Student: The target is a bacterial DUF465 domain-containing protein: MESEIREKIIGELIASNFEYKRLHKEHGDLEEKITALDKQRHLSPEDERLRKELQKKKLSGKDMMEKMVSKQIAAR

The starting antibody Fv is: VH: QVQLVQSGAELKKPGASVKLSCKASGYTVTHYFMSWVKQATGQGLEWIGEIAFSVGAAYYNEKFKGRATLTADKSTSTAYMELRSLRSEDSAVYFCAREGAREPFDIWGTGTTVTVSS VL: DIQMTQSPSSLSASVGDRVTITCKASDHINGYLAWYQQKPGQAPRLLISGASTLQTGVPSRFSGSGTGKDYTLTISSLQPEDFATYYCQQDISNPLTFGGGTKVEIK

Here is the predicted structure of the unmutated complex.
């Protein structure tokens, strides 16, 4: 299955590619921060702006990781 | 409150195996890696390896590859380290540590003492 | 593998002294360096990440600096509670590696 090949390639990238490993860890850090904000009953305008900024960074990092995975799959 | 609770002390004979646990609480485990670090009595710190909870992939210091096995159970938020073919030089305190991108090893477990004696 | 050479291995200093601990990497680590404090019977505590970023709750007398291969931890005015062993660690490449440690003793 394509998803099983994808998970294997992700594991390989984490092991062998420092930039991918760092992007993967940063994505987790960003998700944890967003989760913490989403637990607040009321977000200040400052916190709403922060949440938006964090989501933008998360999407950008995800796009970079997706390109690296696609490149690795193609190189197979 | 973020914490890592490690299993209790182990006394083993040479040639045996040990499996240590590290239970995480207070955060989403799939957002981080878990590292394992060895410290023999009066000695420095030595990285054993890491596991990504998100995909279950583990990566080892070559010194421990073949003897160490890292696993993780997302449903119980618990990481495990198994060390096989124990020798006296494996006597040490073994720590688990949360590994993030910007703050490596920001949360540590209290350590598990493993004593290997004949 | 990147080896981390830490010096000195031990030192004795008086309360109020400025203490400097150095850490040299065998290859460029581009600021991917952490400093830990460890007291007897305890787990290490992260003091500084990214060579110079002080962790929450760490006193401002601790500071880190450096670039490339050469990094420094400074305690500007040593306090009695700073008796500990200090470790540097690179986190740029696997295997992650630590310095040999610097034991700081208070005279």
């Amino acid at each position: 299955m394509e998803s099983e090949i994808r998970e294997k390639i992700i594991g390989e990238l984490i092991a062998s590619n420092f930039e991918y490993k760092r992007l993967h860890k940063e994505h987790g850090d960003l998700e944890e921060k967003i989760t913490a904000l989403d637990k607040q009953r009321h977000l200040s305008p400052e916190d709403e702006r922060l949440r938006k900024e964090l989501q933008k960074k998360k999407l950008s990092g995800k796009d970079m990781m997706e390109k690296m995975v696609s490149k690795q799959i193609a190189a197979r | 409150q973020v914490q890592l609770v490690q299993s209790g002390a182990e006394l083993k004979k040479p040639g045996a195996s040990v499996k240590l646990s590290c239970k995480a609480s207070g955060y989403t485990v799939t957002h981080y890696f878990m590292s394992w670090v060895k410290q023999a009595t009066g000695q420095g710190l030595e990285w054993i390896g890491e596991i990504a909870f998100s995909v279950g992939a583990a990566y080892y210091n070559e010194k421990f590859k073949g003897r160490a096995t890292l696993t993780a159970d997302k449903s119980t938020s618990t990481a495990y380290m198994e060390l096989r073919s124990l020798r006296s030089e494996d006597s040490a305190v073994y720590f688990c540590a949360r590994e993030g991108a910007r703050e490596p090893f920001d949360i540590w477990g209290t350590g598990t003492t493993v004593t290997v004696s004949s | 593998d990147i080896q981390m050479t830490q010096s000195p291995s031990s030192l004795s200093a008086s309360v109020g002294d400025r203490v400097t601990i150095t850490c040299k990497a065998s290859d460029h680590i581009n600021g991917y360096l952490a400093w830990y404090q460890q007291k007897p019977g305890q787990a290490p505590r992260l003091l500084i990440s990214g060579a110079s970023t002080l962790q929450t709750g760490v006193p401002s007398r601790f500071s880190g600096s450096g670039t490339g291969k050469d990094y420094t931890l400074t305690i500007s005015s040593l306090q009695p509670e700073d008796f500990a062993t200090y470790y540097c660690q690179q986190d740029i490449s696997n295997p992650l590696t630590f310095g040999g440690g610097t034991k700081v003793e208070i005279k």

Where do they meet?

Tutor: Along a helical, heavily charged stretch of the target, from Glu7 to Thr35. Binder residues are marked HC or LC for heavy or light chain and numbered sequentially along each; unmarked residues are the target's. Every structure and effect on binding here is a computer prediction, with nothing measured.

Student: The starting design is our template. The first trial puts glutamine in place of HC Glu99, which forms a salt bridge with Lys25, and threonine in place of LC Asn94, which hydrogen-bonds to Lys21. What happens?

Tutor: The pair is computed to be strongly unfavorable, and no reliable pose emerges. Removing the charge opposite Lys25 may matter, but the two effects cannot be separated.

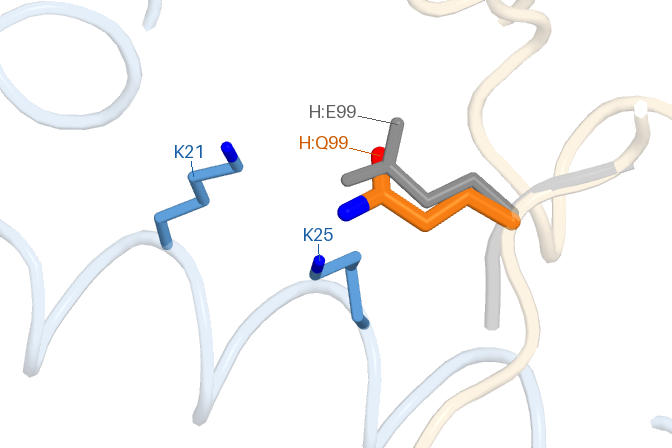
Glutamine (orange) in place of HC Glu99 (gray), laid onto the template's pose, with target Lys21 and Lys25 (blue). Dashes in these pictures mark polar contacts in a single prediction; the description keeps to bonds found in a majority of the models.

Student: What about valine in place of HC Tyr32, which rests against Glu32?

Tutor: That is computed to be very unfavorable, leaving the pose uncertain. Valine is probably too short to supply the ring's packing.

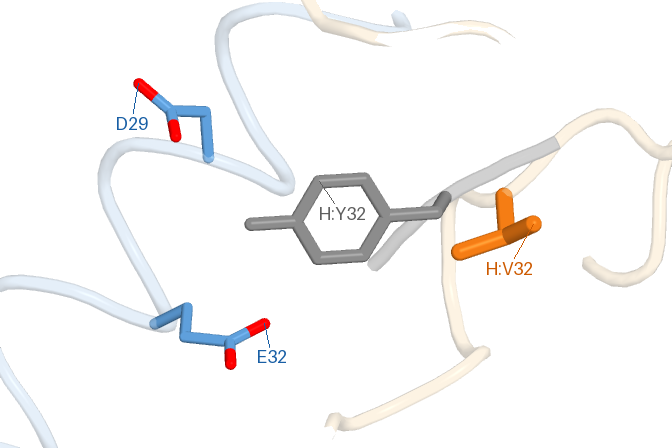
Valine in place of HC Tyr32, with target Asp29 and Glu32.

Student: And serine in place of HC Ala101? The alanine lies against Lys25 and Glu26, and its backbone hydrogen-bonds to Asp29.

Tutor: It is computed to be neutral, so alanine stays. Serine keeps those contacts and adds a hydrogen bond to Asp29, which perhaps only repays the cost of displacing water.

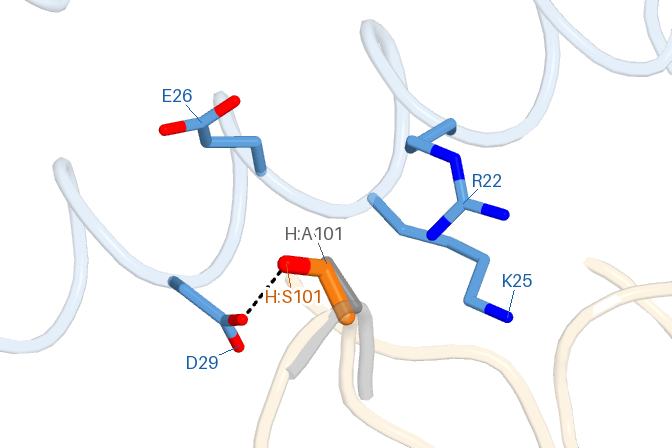
Serine in place of HC Ala101, with target Arg22, Lys25, Glu26 and Asp29.

Student: How does isoleucine fare in place of HC Val55, which only grazes Ile10 and Ile14?

Tutor: Computed to be strongly favorable, it enters the template. Isoleucine packs against Glu7, presumably thanks to its extra carbon. Elsewhere, HC Tyr32 gains a hydrogen bond to Asp29, while those from HC His31 to Glu31 and HC Ser54 to His24 disappear. These mixed changes do not fully explain so large a gain.

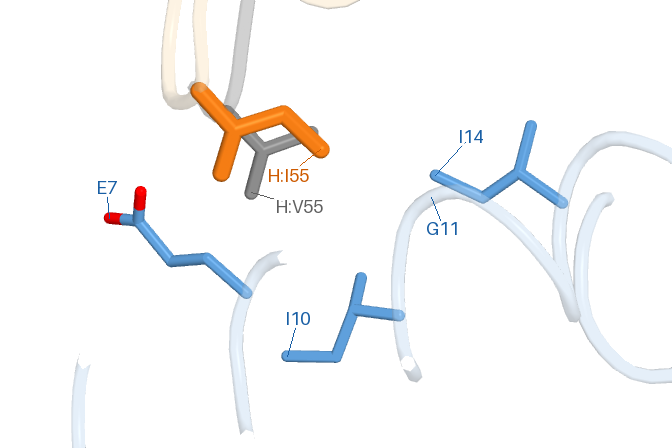
Isoleucine in place of HC Val55, with target Glu7, Ile10, Gly11 and Ile14.

Student: Next comes tyrosine in place of LC Leu96, which has no consistent contact with the target.

Tutor: This replacement is computed to be favorable and is carried forward. Tyrosine hydrogen-bonds to Lys21, while LC Asn94 stops doing so. Its long reach may position a hydroxyl better for that lysine.

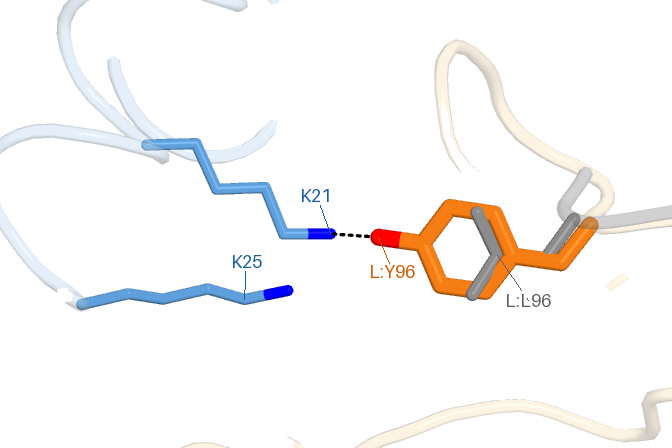
Tyrosine in place of LC Leu96, with target Lys21 and Lys25.

Student: Suppose glycine goes in place of both HC Tyr27 and HC Tyr59. The former brushes Glu32; the latter covers Gly11, Ile14 and Ala15 and hydrogen-bonds to the Gly11 backbone.

Tutor: Together they are computed to be highly unfavorable, with no dependable pose. Losing both rings likely removes packing and loosens the loops.

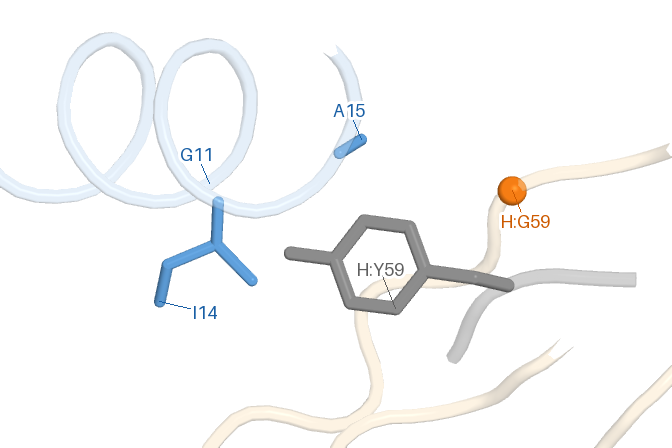
Glycine in place of HC Tyr59, with target Gly11, Ile14 and Ala15.

Student: What about serine alone in place of HC Tyr59, on that same patch?

Tutor: It is computed to be unfavorable. Serine only skims Ile14, Ala15 and Lys21. HC Glu50 gains a salt bridge to Lys25 and HC Ile55 meets Ile10 and Ile14, but HC Tyr32 and HC Ala101 lose contacts with Asp29. A hydroxyl without the ring apparently neither covers the patch nor reaches Gly11.

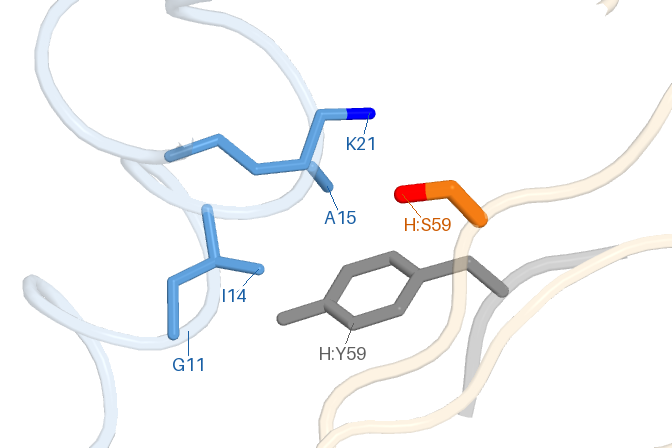
Serine in place of HC Tyr59, with target Gly11, Ile14, Ala15 and Lys21.

Student: And aspartate in place of HC Tyr32, which now touches Asp29 and Glu32 and hydrogen-bonds to the former?

Tutor: The effect is computed to be sharply unfavorable, and the pose is unresolved. Aspartate lacks the ring and is probably repelled by those two acids.

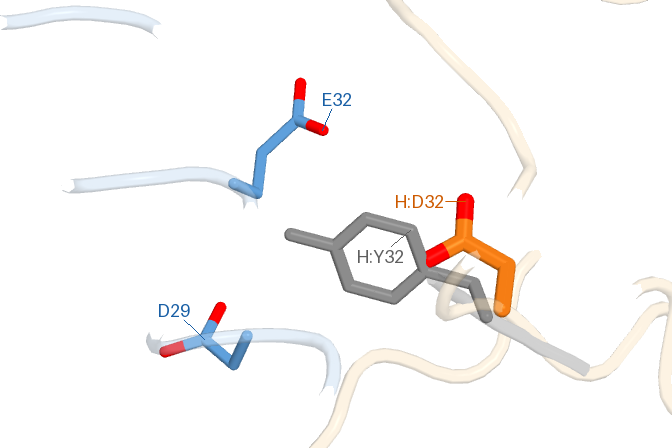
Aspartate in place of HC Tyr32, laid onto the template's pose, with target Asp29 and Glu32.

Student: Another trial has tyrosine in place of HC His31 and valine in place of HC Ile55. The histidine sits against Gly28, Glu31 and Glu32, hydrogen-bonding to Glu32's backbone and side chain; the isoleucine contacts Glu7.

Tutor: That combination is computed to be strongly unfavorable, and its contacts are uncertain. Valine undoes an earlier gain, so we cannot tell what harm, if any, tyrosine adds.

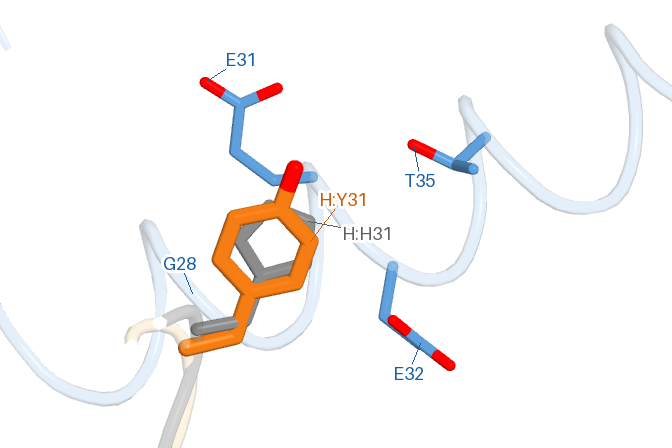
Tyrosine in place of HC His31, with target Gly28, Glu31, Glu32 and Thr35.

Student: What does leucine do in place of LC Tyr32, which leans on Phe18 and Arg22 and hydrogen-bonds to the arginine?

Tutor: It is computed to be unfavorable. Leucine keeps Phe18 but loses Arg22, suggesting that hydrophobic contact does only part of the job.

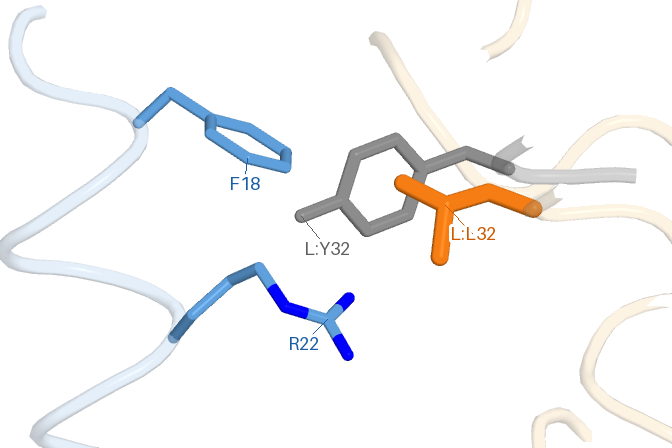
Leucine in place of LC Tyr32, with target Phe18 and Arg22.

Student: And tryptophan in place of LC Tyr96, the hydrogen-bond partner of Lys21?

Tutor: That too is computed to be unfavorable. Tryptophan makes only glancing contact with Lys21 and Lys25, probably because it has no oxygen to accept a lysine's hydrogen bond.

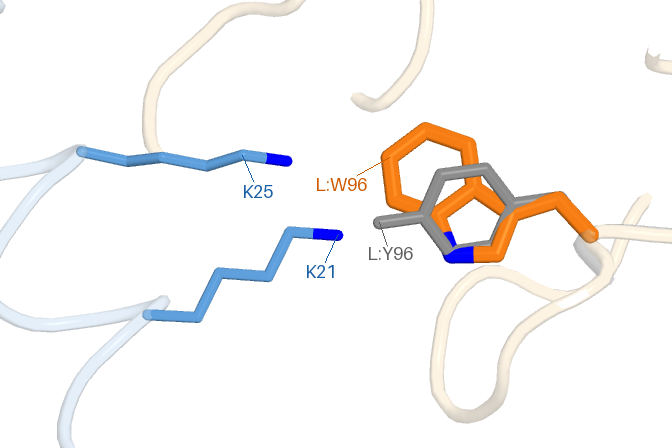
Tryptophan in place of LC Tyr96, with target Lys21 and Lys25.

Student: How about tyrosine in place of HC Ile55, which sits against Glu7?

Tutor: The result is computed to be very unfavorable, without a trustworthy pose. If valine is slightly small for this spot, tyrosine may be too bulky.

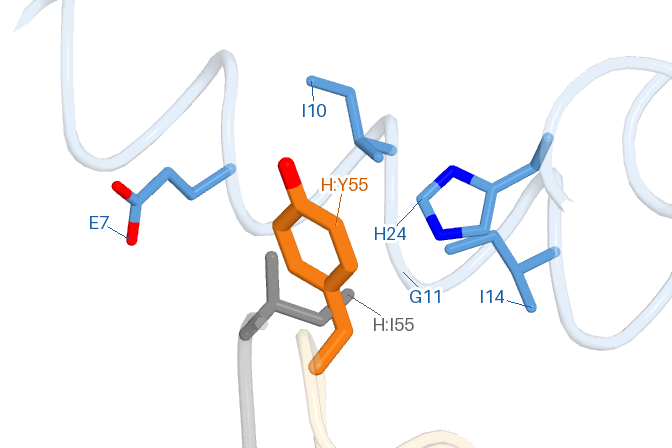
Tyrosine in place of HC Ile55, with target Glu7, Ile10, Gly11, Ile14 and His24.

Student: Then methionine in place of LC Tyr32, the partner of Phe18 and Arg22?

Tutor: Methionine is computed to be unfavorable. Like leucine, it retains only Phe18, and HC Phe33 also loses its packing against Lys21. Both trials point to the value of engaging Arg22.

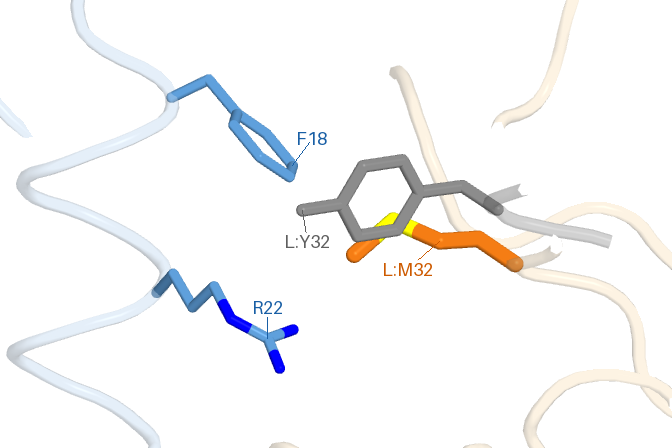
Methionine in place of LC Tyr32, with target Phe18 and Arg22.

Student: What of arginine in place of HC Tyr59, over Gly11, Ile14 and Ala15, plus serine in place of LC Tyr96, which bonds to Lys21?

Tutor: They are computed to be heavily unfavorable, and the binder cannot be placed reliably. Arginine may suit the nonpolar patch poorly, and serine may fall short of Lys21; either could be responsible.

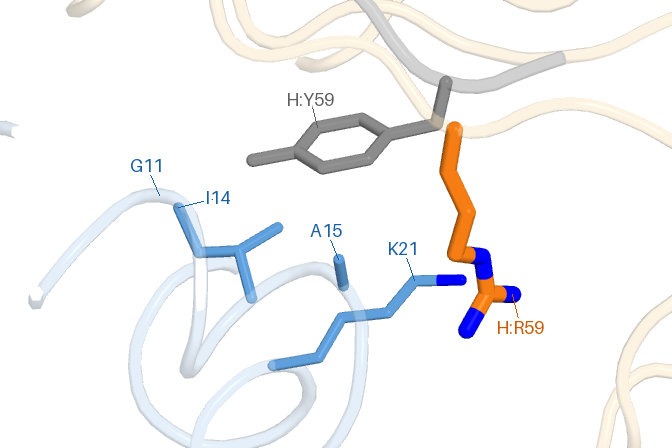
Arginine in place of HC Tyr59, with target Gly11, Ile14, Ala15 and Lys21.

Student: And valine in place of HC Thr28, whose backbone and side chain both hydrogen-bond to Glu32?

Tutor: It is computed to make little difference, so threonine remains. Valine keeps only the backbone bond, which suggests the hydroxyl is dispensable.

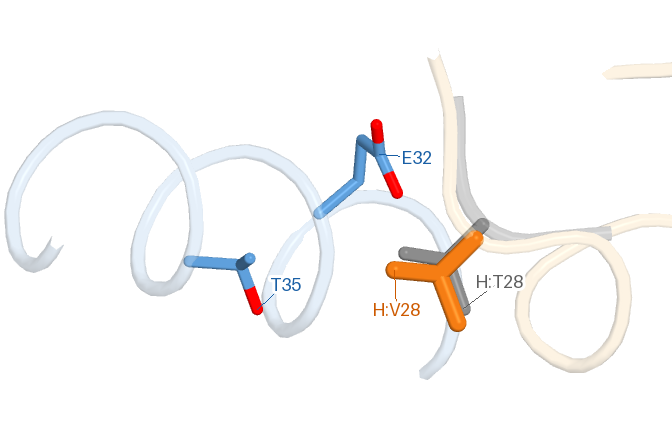
Valine in place of HC Thr28, with target Glu32 and Thr35.

Student: Now take phenylalanine in place of HC Tyr32, which bonds to Asp29 and touches it and Glu32, with arginine in place of HC Ser54, which scarcely reaches His24.

Tutor: The pair is computed to be favorable, and both join the template. Phenylalanine stays against Glu32, and arginine forms a salt bridge with Glu31. HC Ala101 trades packing against Asp29 for a backbone hydrogen bond, the HC Arg102 backbone bonds there too, and LC Tyr96 adds a bond to Lys25. The salt bridge plausibly helps, but neither replacement is tested alone.

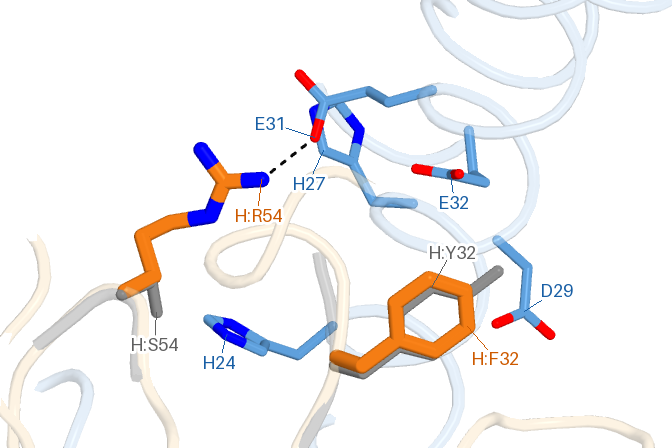
Phenylalanine in place of HC Tyr32 and arginine in place of HC Ser54, with target His24, His27, Asp29, Glu31 and Glu32.

Student: Which design comes out best overall?

Tutor: The one carrying HC Phe32, HC Arg54, HC Ile55 and LC Tyr96, computed to be far more favorable than the start: VH: QVQLVQSGAELKKPGASVKLSCKASGYTVTHFFMSWVKQATGQGLEWIGEIAFRIGAAYYNEKFKGRATLTADKSTSTAYMELRSLRSEDSAVYFCAREGAREPFDIWGTGTTVTVSS VL: DIQMTQSPSSLSASVGDRVTITCKASDHINGYLAWYQQKPGQAPRLLISGASTLQTGVPSRFSGSGTGKDYTLTISSLQPEDFATYYCQQDISNPYTFGGGTKVEIK

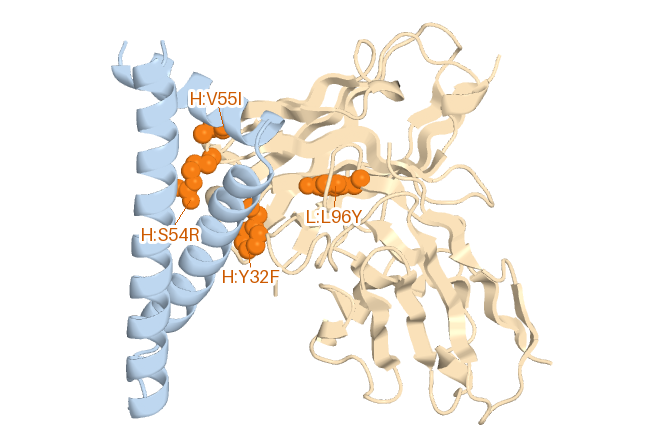
The final complex, with the target pale blue, the binder pale orange and side chains that differ from the start as orange spheres.

Student: So what does this target want from a binder?

Tutor: The predictions favor opposite charges and well-placed rings. In the confidently modelled final interface, HC Glu50 and HC Glu99 pair with Lys21 and Lys25, while HC Arg54 and HC Arg102 pair with Glu31 and Glu26. HC Phe33 spans Ile14, Lys21, His24 and Lys25, LC Ile92 meets Phe18, and HC His31 hydrogen-bonds to Glu32.

They favor tyrosine at HC 59 for the nonpolar patch, at LC 32 for Phe18 and Arg22, and at LC 96 for the lysines, along with a medium aliphatic side chain at HC 55 and an aromatic ring at HC 32. Side-chain hydrogen bonds at HC 28 and HC 101 appear to add little. They argue against replacing those three tyrosines, putting a small or acidic residue at HC 32, or giving HC 55 a bulky ring.